Q: Which surface does this antibody Fv cover on its target, an ACT domain-containing protein from Actinomycetota?

Target: MSLHPQLHPGEYVFVTVPEGVPLGVAPVATVVEPEGLTLVLTRDDADSAGLAYDYVAGWITLGAQTTLEQVGITAAFATRLAEAGISCNVVAGFHHDHLFVPRDRADEAVTLLA

Starting design: VH: EVQLVESGGGLVQPGGSLRLSCAASGFTLSSDKASWVRQAPGKGLEWVSVIYSKGKIYYADSVKGRFTISRHNSKNTLYLQMNSLRAEDTAVYYCARTSTTEEVWGQGTTVTVSS VL: DIVMTQSPSFLSASVGDRVTITCRASQGIFMSLAWYQQKPGKAPKLLIYAADYLVSGVPSRFSGSGSGTEFTLTISSLQPEDFATYYCQQPNPGNTSTFGQGTKLEIK

This is the structural model for those sequences.
């Protein structure tokens, strides 16, 4: 089953900040946590802002539309990647699922989900 | 105290070349994101190019292949090398620097491309 | 490229008025929207970034809102120094950036 994976250009990282988004960065996702605000942003933005990270990802959007209520869809594609030894961080959007995988495995991940 | 000063603008014929400079004082330019933005007479703002702290570069499609952004760390200066100039490149050119706390703009330098 | 469309192109208002300028993106840009003020013969000045974060030193009568494709700049009580041209910008991380066409705010 093809999930129509689309690899975004660039490198993406996960960082945390104490509270609001810093000037000069344009995150693609944020998550509010008790410890602070998690930002998902380009590596270039993070580096120019002096923000620390320990993992560099490729951003893949699944073109196949899913619903938030569908059982097993996330587990199915995450299991495909796990079986290949590829870590996967998932952000479920209202319209599409978004995957963040190691940047050096991103082209392989796209192939596995095609 | 924190300042950007553009220079190098002038009158140039179509097909010609010009190099713009943007000298920074009061901060280290290479630590931050730096951009060129232009504004044609009576028109709005148009983004031209950006260079990130680690050296990644992007260009607007309208200038790609003709313009080159660069940075000279020891001179604390940003450059825009403009080749194959066209009439539509006529504009005031601004440099800007963006940190996590502020964004600083220069006063602009005028480039006129005309026969 | 993401096309940024501002409305209105011109706005005439009086001191003390509440004014609203909108910016529409041709595709979703999440919260990555900046607002600039520019006066004749001057460089642009950043007012708001990340849709609703006010730059330090910018008066609190300025506010931003929106996400996705629809964004709004509001001036709650217009002052004489607020008559200027306003631009929205998407800074598109890791690619190209674009500005809206501008909105000229004039004194009535």
């Amino acid at each position: 089953m093809s999930l129509h994976p689309q690899l975004h250009p660039g490198e993406y990282v996960f960082v945390t900040v104490p509270e609001g988004v810093p000037l000069g960065v344009a995150p693609v996702a944020t998550v509010v946590e008790p410890e602070g605000l998690t930002l998902v942003l380009t590596r270039d933005d993070a580096d120019s802002a002096g923000l620390a990270y320990d993992y560099v990802a490729g951003w893949i959007t699944l073109g196949a539309q899913t619903t938030l209520e569908q059982v097993g869809i996330t587990a199915a594609f995450a299991t495909r990647l796990a079986e290949a030894g590829i870590s996967c961080n998932v952000v479920a959007g209202f319209h599409h699922d978004h995957l963040f995988v190691p940047r050096d495995r991103a082209d392989e991940a796209v192939t596995l989900l095609a | 105290e924190v300042q950007l000063v553009e220079s190098g603008g002038g009158l140039v014929q179509p097909g010609g070349s010009l190099r713009l400079s943007c000298a920074a004082s009061g901060f280290t330019l290479s630590s931050d994101k730096a951009s060129w933005v232009r504004q044609a007479p009576g028109k709005g703002l148009e983004w031209v190019s950006v260079i990130y702290s680690k050296g990644k570069i992007y260009y607007a499609d309208s200038v790609k292949g003709r313009f080159t952004i660069s940075r000279h760390n020891s001179k604390n200066t940003l450059y825009l090398q403009m080749n194959s100039l066209r009439a539509e490149d006529t504009a005031v050119y601004y440099c800007a620097r963006t940190s996590t706390t502020e964004e600083v703009w220069g006063q602009g330098t005028t480039v006129t491309v005309s026969s | 490229d993401i096309v940024m469309t501002q409305s209105p192109s011109f706005l005439s208002a009086s001191v003390g008025d509440r004014v609203t300028i909108t910016c529409r993106a041709s595709q979703g840009i999440f919260m990555s929207l900046a607002w600039y003020q520019q006066k004749p013969g001057k460089a642009p000045k950043l007012l708001i970034y990340a849709a609703d974060y006010l730059v330090s030193g910018v008066p609190s009568r300025f506010s931003g809102s929106g996400s996705g494709t629809e964004f709004t700049l509001t001036i709650s009580s217009l002052q004489p120094e607020d008559f200027a041209t306003y631009y929205c910008q998407q800074p598109n991380p890791g690619n190209t950036s674009t500005f809206g066409q501008g909105t000229k705010l004039e004194i009535k």

A: It covers a largely nonpolar loop, V21 to P27, the neighbouring strands, and a helix bearing D44, D45, D47, S48 and A49. Binder residues are marked HC (heavy chain) or LC (light chain), numbered sequentially along each; unmarked residues are the target's. All structures and binding outcomes here are computed rather than measured.

Q: If LC F30V and LC S32G, in CDR-L1, were the only differences from the start, would predicted binding remain the same?

A: No, it would decrease. LC F30 lies across P27, V28, A29 and T30, whereas valine reaches only V28. Glycine gives up most of the serine's contact with A26. Both substitutions remove packing surface, so either could be responsible.

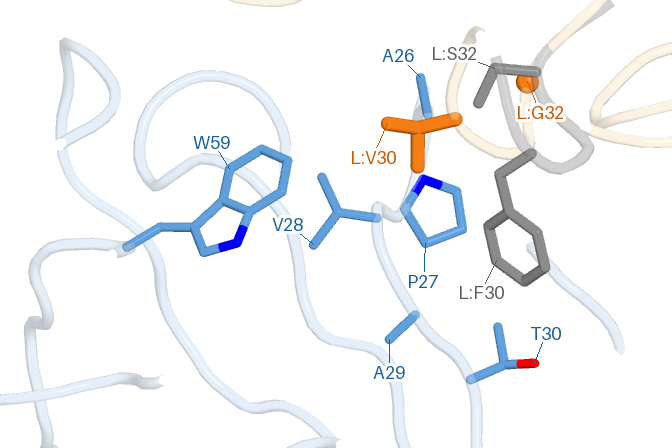
LC F30V and LC S32G near A26 to T30, with old side chains gray, new ones orange and target residues blue. Dashes in these pictures mark polar contacts in a single prediction; the description keeps to bonds found in a majority of the models.

Q: Does LC F30N with framework substitution LC Y49F improve predicted affinity?

A: No, it drops sharply. The original rings rest on P27 to T30 and on P22 and L23, respectively. This design has no reliable placement on the target, so its contacts cannot explain the drop.

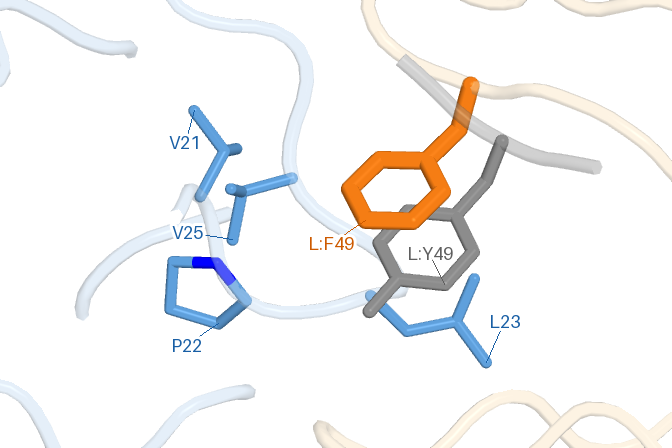
LC Y49F beside V21, P22 and L23.

Q: What happens to predicted affinity with HC T101Y, LC Y49I and LC G94S?

A: It falls steeply. HC T101 in CDR-H3 and LC G94 in CDR-L3 originally just graze L23 and T42, respectively. Losing the LC Y49 ring may matter, but the binding position is again uncertain.

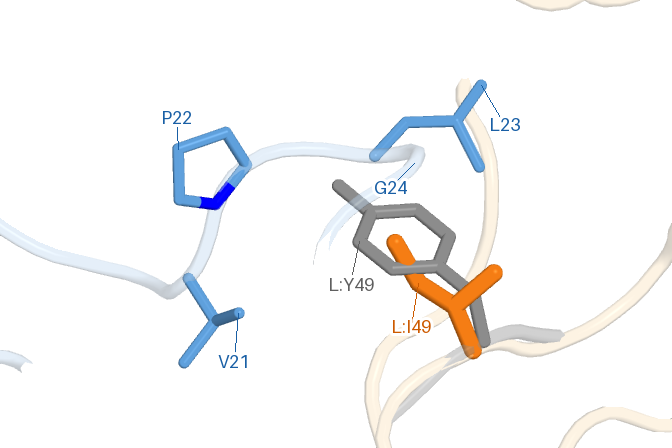
LC Y49I, laid onto the earlier design's pose, near V21 to G24.

Q: I need a design at least as good as the running best. Does HC T100S with LC P93I clear that bar?

A: No, it is predicted to fall short. In CDR-H3, serine keeps the backbone hydrogen bond to L23 and the A49 contact but loses P22. In CDR-L3, proline's packing on A26 and T42 gives way to an isoleucine with no stable contact. LC F30 also shifts from P27 and A29 toward W59.

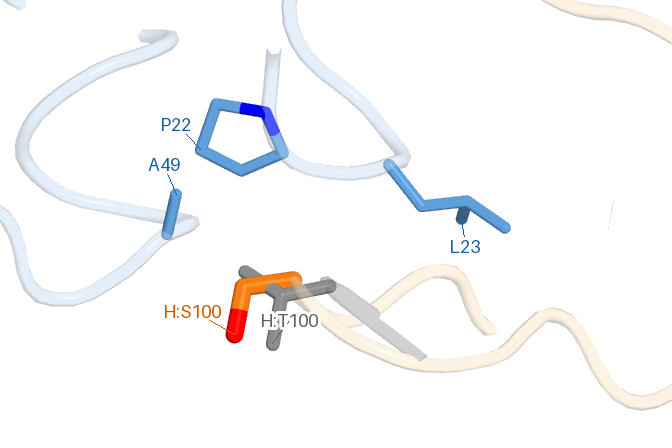
HC T100S beside P22, L23 and A49.

Q: With LC F30D and LC P93L, would predicted binding stay the same?

A: No, it would decrease. Aspartate keeps V28 and hydrogen-bonds to the A29 backbone, but that seems a poor trade for a ring covering P27 to T30. Leucine leaves proline's contacts and only brushes V28 and W59.

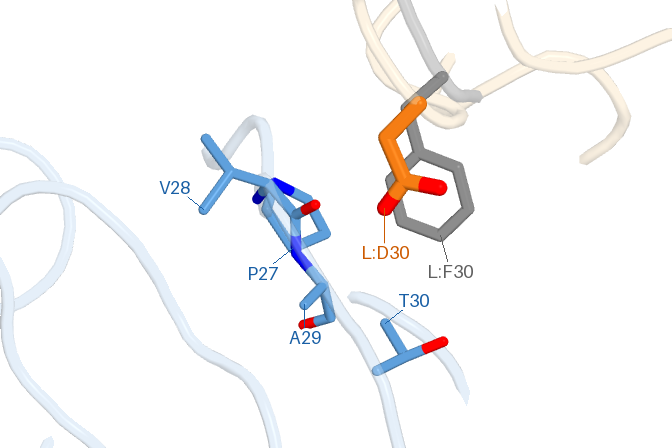
LC F30D beside P27 to T30.

Q: Does HC D32G with HC T100S improve predicted affinity?

A: Yes, it improves, making this the running best. Position HC 32, in CDR-H1, only grazes S48 before and after. HC S100 again holds L23 and A49 without P22. HC T98 now packs against L23, although HC K33 loses its salt bridge to D45. Removing a negative charge near an acidic helix may help, but neither substitution is tested alone.

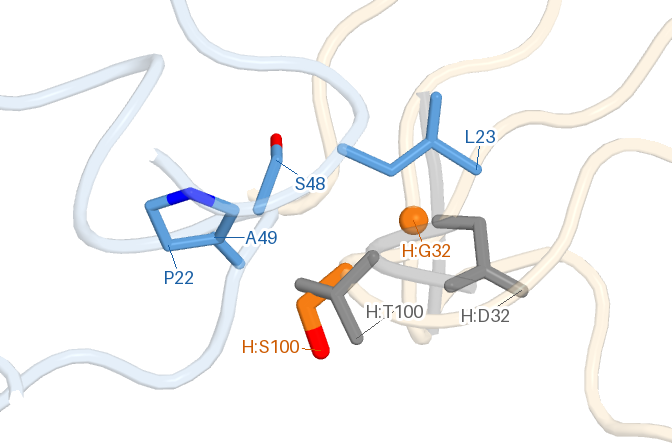
HC T100S and HC D32G near P22, L23, S48 and A49.

Q: What happens to predicted affinity when HC S100Y and LC Y49S are introduced?

A: It falls steeply. The new tyrosine keeps the serine's contacts and adds P22 and L51. However, LC S49 loses P22 and scarcely reaches L23, while LC Y53 loses G20 and its hydrogen bond to the V21 backbone. Added bulk on the HC apparently cannot replace the LC's hold on this loop.

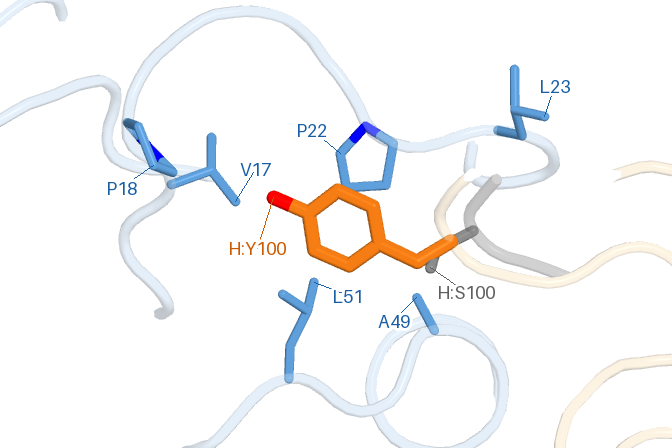
HC S100Y near P22, L23, A49 and L51.

Q: Does a design with HC K56S, LC P91Y and LC P93I at least match the running best?

A: Yes, it is predicted to surpass it, and all three substitutions carry forward. In CDR-H2, serine hydrogen-bonds to D44, where lysine only packed. In CDR-L3, tyrosine firms up a marginal contact with A26, and isoleucine trades A26 for Y12, V28 and T42. The same isoleucine found no stable contact earlier, so its fit probably depends on its neighbours.

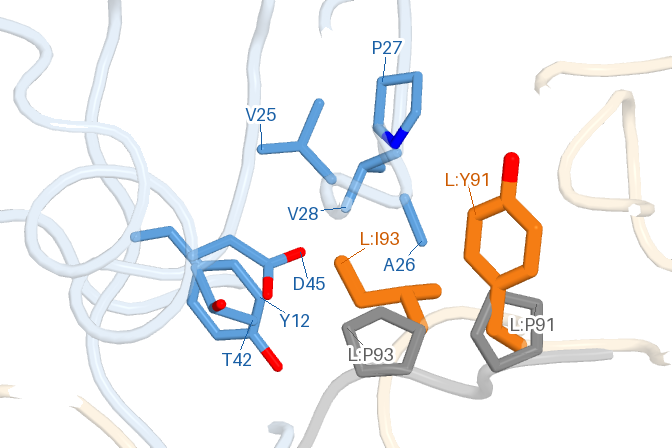
LC P93I and LC P91Y near Y12, A26, V28 and T42.

Q: Would HC S53G, HC S56K and LC I93P leave predicted binding unchanged?

A: No, it would decrease. HC S53, in CDR-H2, hydrogen-bonds to S48 and the backbone of D47; glycine keeps only its own backbone bond to S48. Lysine loses the D44 hydrogen bond, and proline exchanges Y12 and T42 for A26. Weaker anchoring on the helix is a plausible cause.

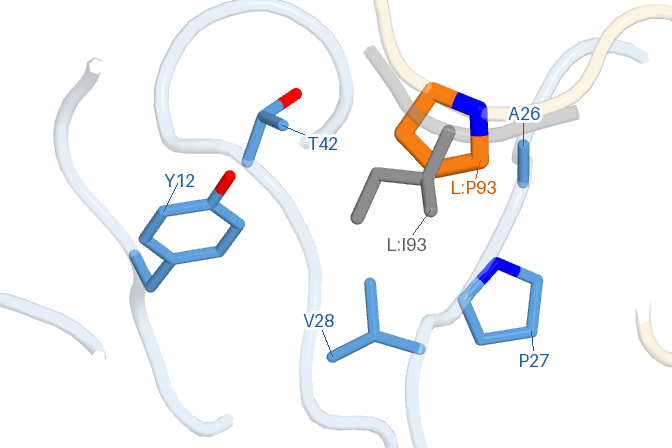
LC I93P near Y12, A26, V28 and T42.

Q: Do HC Y52F and HC T101D improve predicted affinity?

A: No, it is about steady, so the running best stays. Phenylalanine in CDR-H2 rests against D44 as tyrosine does, suggesting the hydroxyl is dispensable. Aspartate, like threonine, merely skims L23.

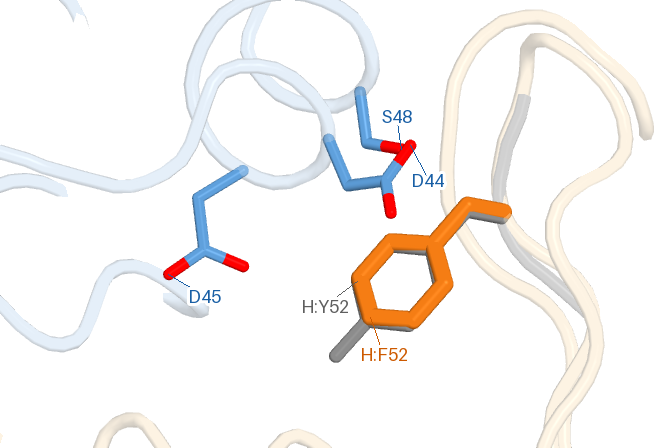
HC Y52F beside D44, D45 and S48.

Q: What do HC Y58D and HC S99T do to predicted affinity?

A: It holds roughly steady, and neither is kept. HC 58 in CDR-H2 loses a faint contact with D44. HC 99 in CDR-H3 goes from brushing L23 to also brushing G24 and S48. Both positions appear peripheral.

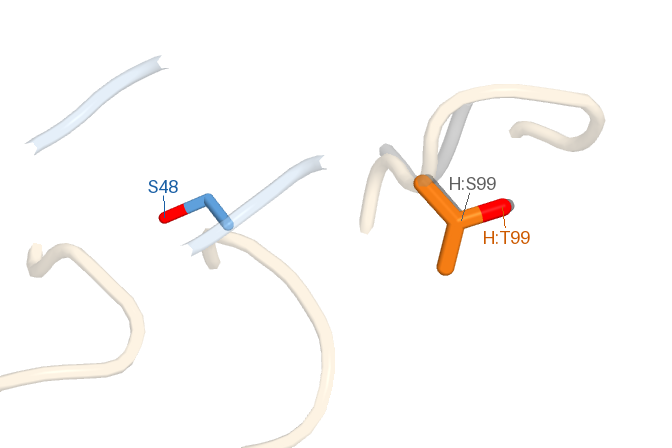
HC S99T beside S48.

Q: Does HC K54G with LC S32A clear the bar set by the running best?

A: Yes, it roughly matches it in the predictions, without replacing it. Glycine in CDR-H2 abandons lysine's packing and salt bridge with D47, and alanine loosens the A26 contact. HC S53 also loses bonds to the helix backbone. The contacts do not explain why this costs so little.

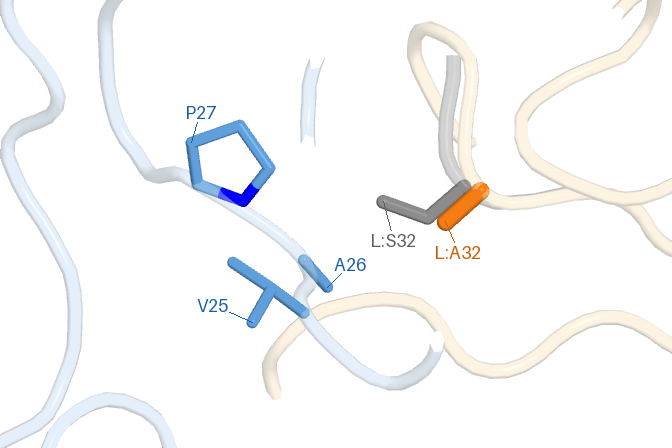
LC S32A beside V25, A26 and P27.

Q: With LC Y49I and LC Y91L, would predicted binding remain the same?

A: No, it would decrease. Isoleucine keeps L23 but loses P22, and leucine hardly reaches A26. Flat rings seem to cover this loop better than branched side chains, though the two effects cannot be separated.

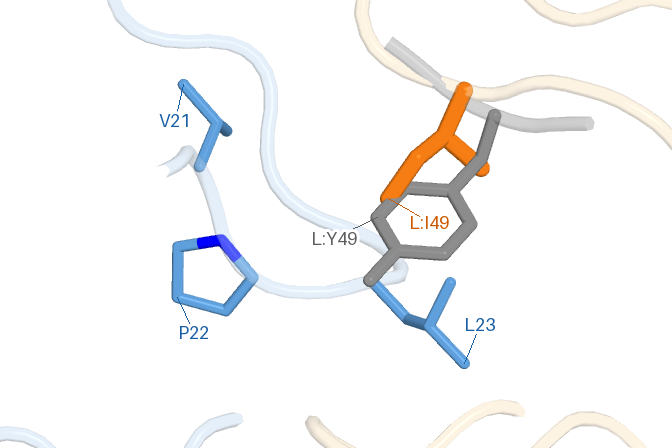
LC Y49I beside V21, P22 and L23.

Q: Do HC E102K and LC I93M improve predicted affinity?

A: No, it is about steady, and neither carries forward. The charge reversal in CDR-H3 leaves only the same slight touch on L23. Methionine keeps V28 and swaps Y12 and T42 for W59, apparently a comparable nonpolar fit.

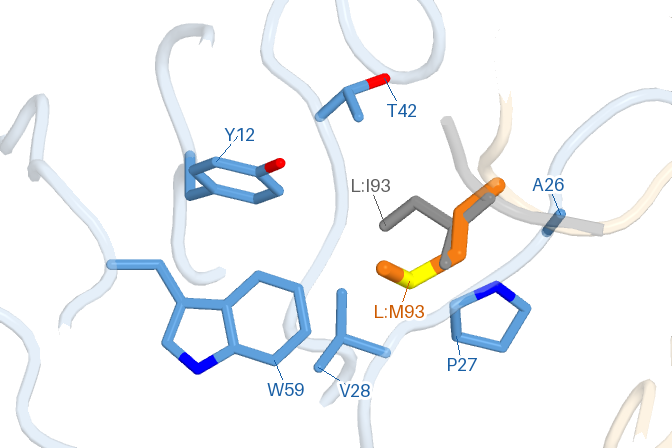
LC I93M near Y12, V28, T42 and W59.

Q: What happens to predicted affinity with HC S56R, HC S100T and LC Y91P?

A: It falls steeply. Arginine replaces serine's hydrogen bond with salt bridges to E11 and D44. But threonine, while regaining P22, loses the backbone bond to L23, and proline nearly leaves A26. HC T98 and LC F30 also lose packing. Threonine makes that backbone bond in the starting design, so the combination probably disturbs the fit.

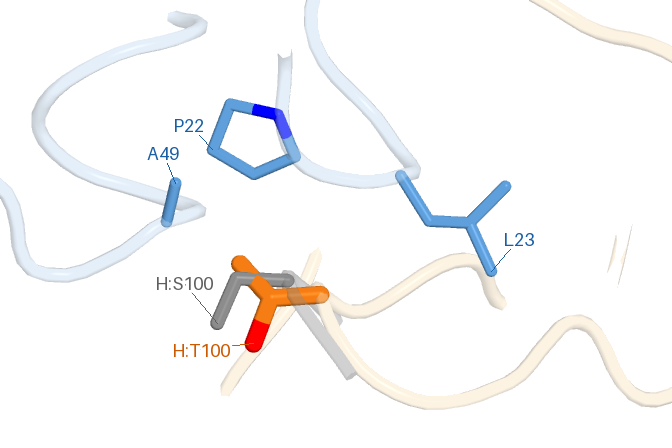
HC S100T beside P22, L23 and A49.

Q: Which design is best overall?

A: The one carrying HC D32G, HC K56S, HC T100S, LC P91Y and LC P93I. It is predicted to bind far better than the start, with a confidently modelled interface.

Final design: VH: EVQLVESGGGLVQPGGSLRLSCAASGFTLSSGKASWVRQAPGKGLEWVSVIYSKGSIYYADSVKGRFTISRHNSKNTLYLQMNSLRAEDTAVYYCARTSSTEEVWGQGTTVTVSS VL: DIVMTQSPSFLSASVGDRVTITCRASQGIFMSLAWYQQKPGKAPKLLIYAADYLVSGVPSRFSGSGSGTEFTLTISSLQPEDFATYYCQQYNIGNTSTFGQGTKLEIK

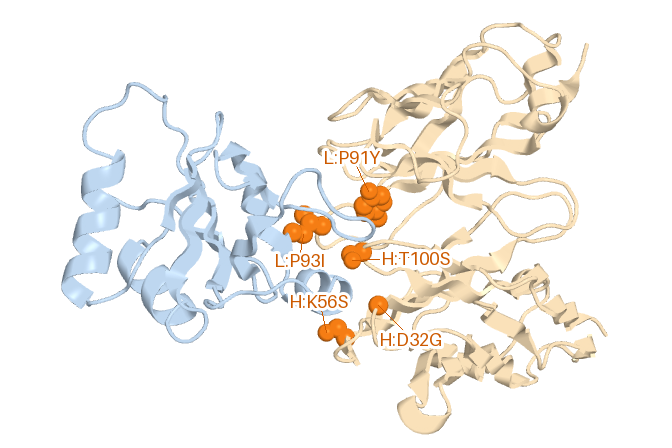
The whole final complex, with the target pale blue, the binder pale orange and side chains differing from the start as orange spheres.

Q: What does this target want from a binder?

A: The predictions favor aromatic cover along the loop and adjoining strand: LC Y49 on P22 and L23, LC Y91 on A26, and LC F30 on P27 and T30. A nonpolar side chain at LC 93, isoleucine or methionine, suits the patch around V28. HC S100 holds the L23 backbone, with HC T98 packing alongside and HC K33 bonding to the G24 backbone.

At the helix, they favor small hydrogen-bonding side chains, HC S53 at S48 and HC S56 at D44, with glycine at HC 32 and either tyrosine or phenylalanine at HC 52. Salt bridges to the target's acidic residues bring no dependable predicted gain.

Avoid replacing the rings at LC 30, LC 49 and LC 91, since every design that does so fares worse in the predictions. All substitutions come in groups, however, so these preferences for individual positions remain inferences.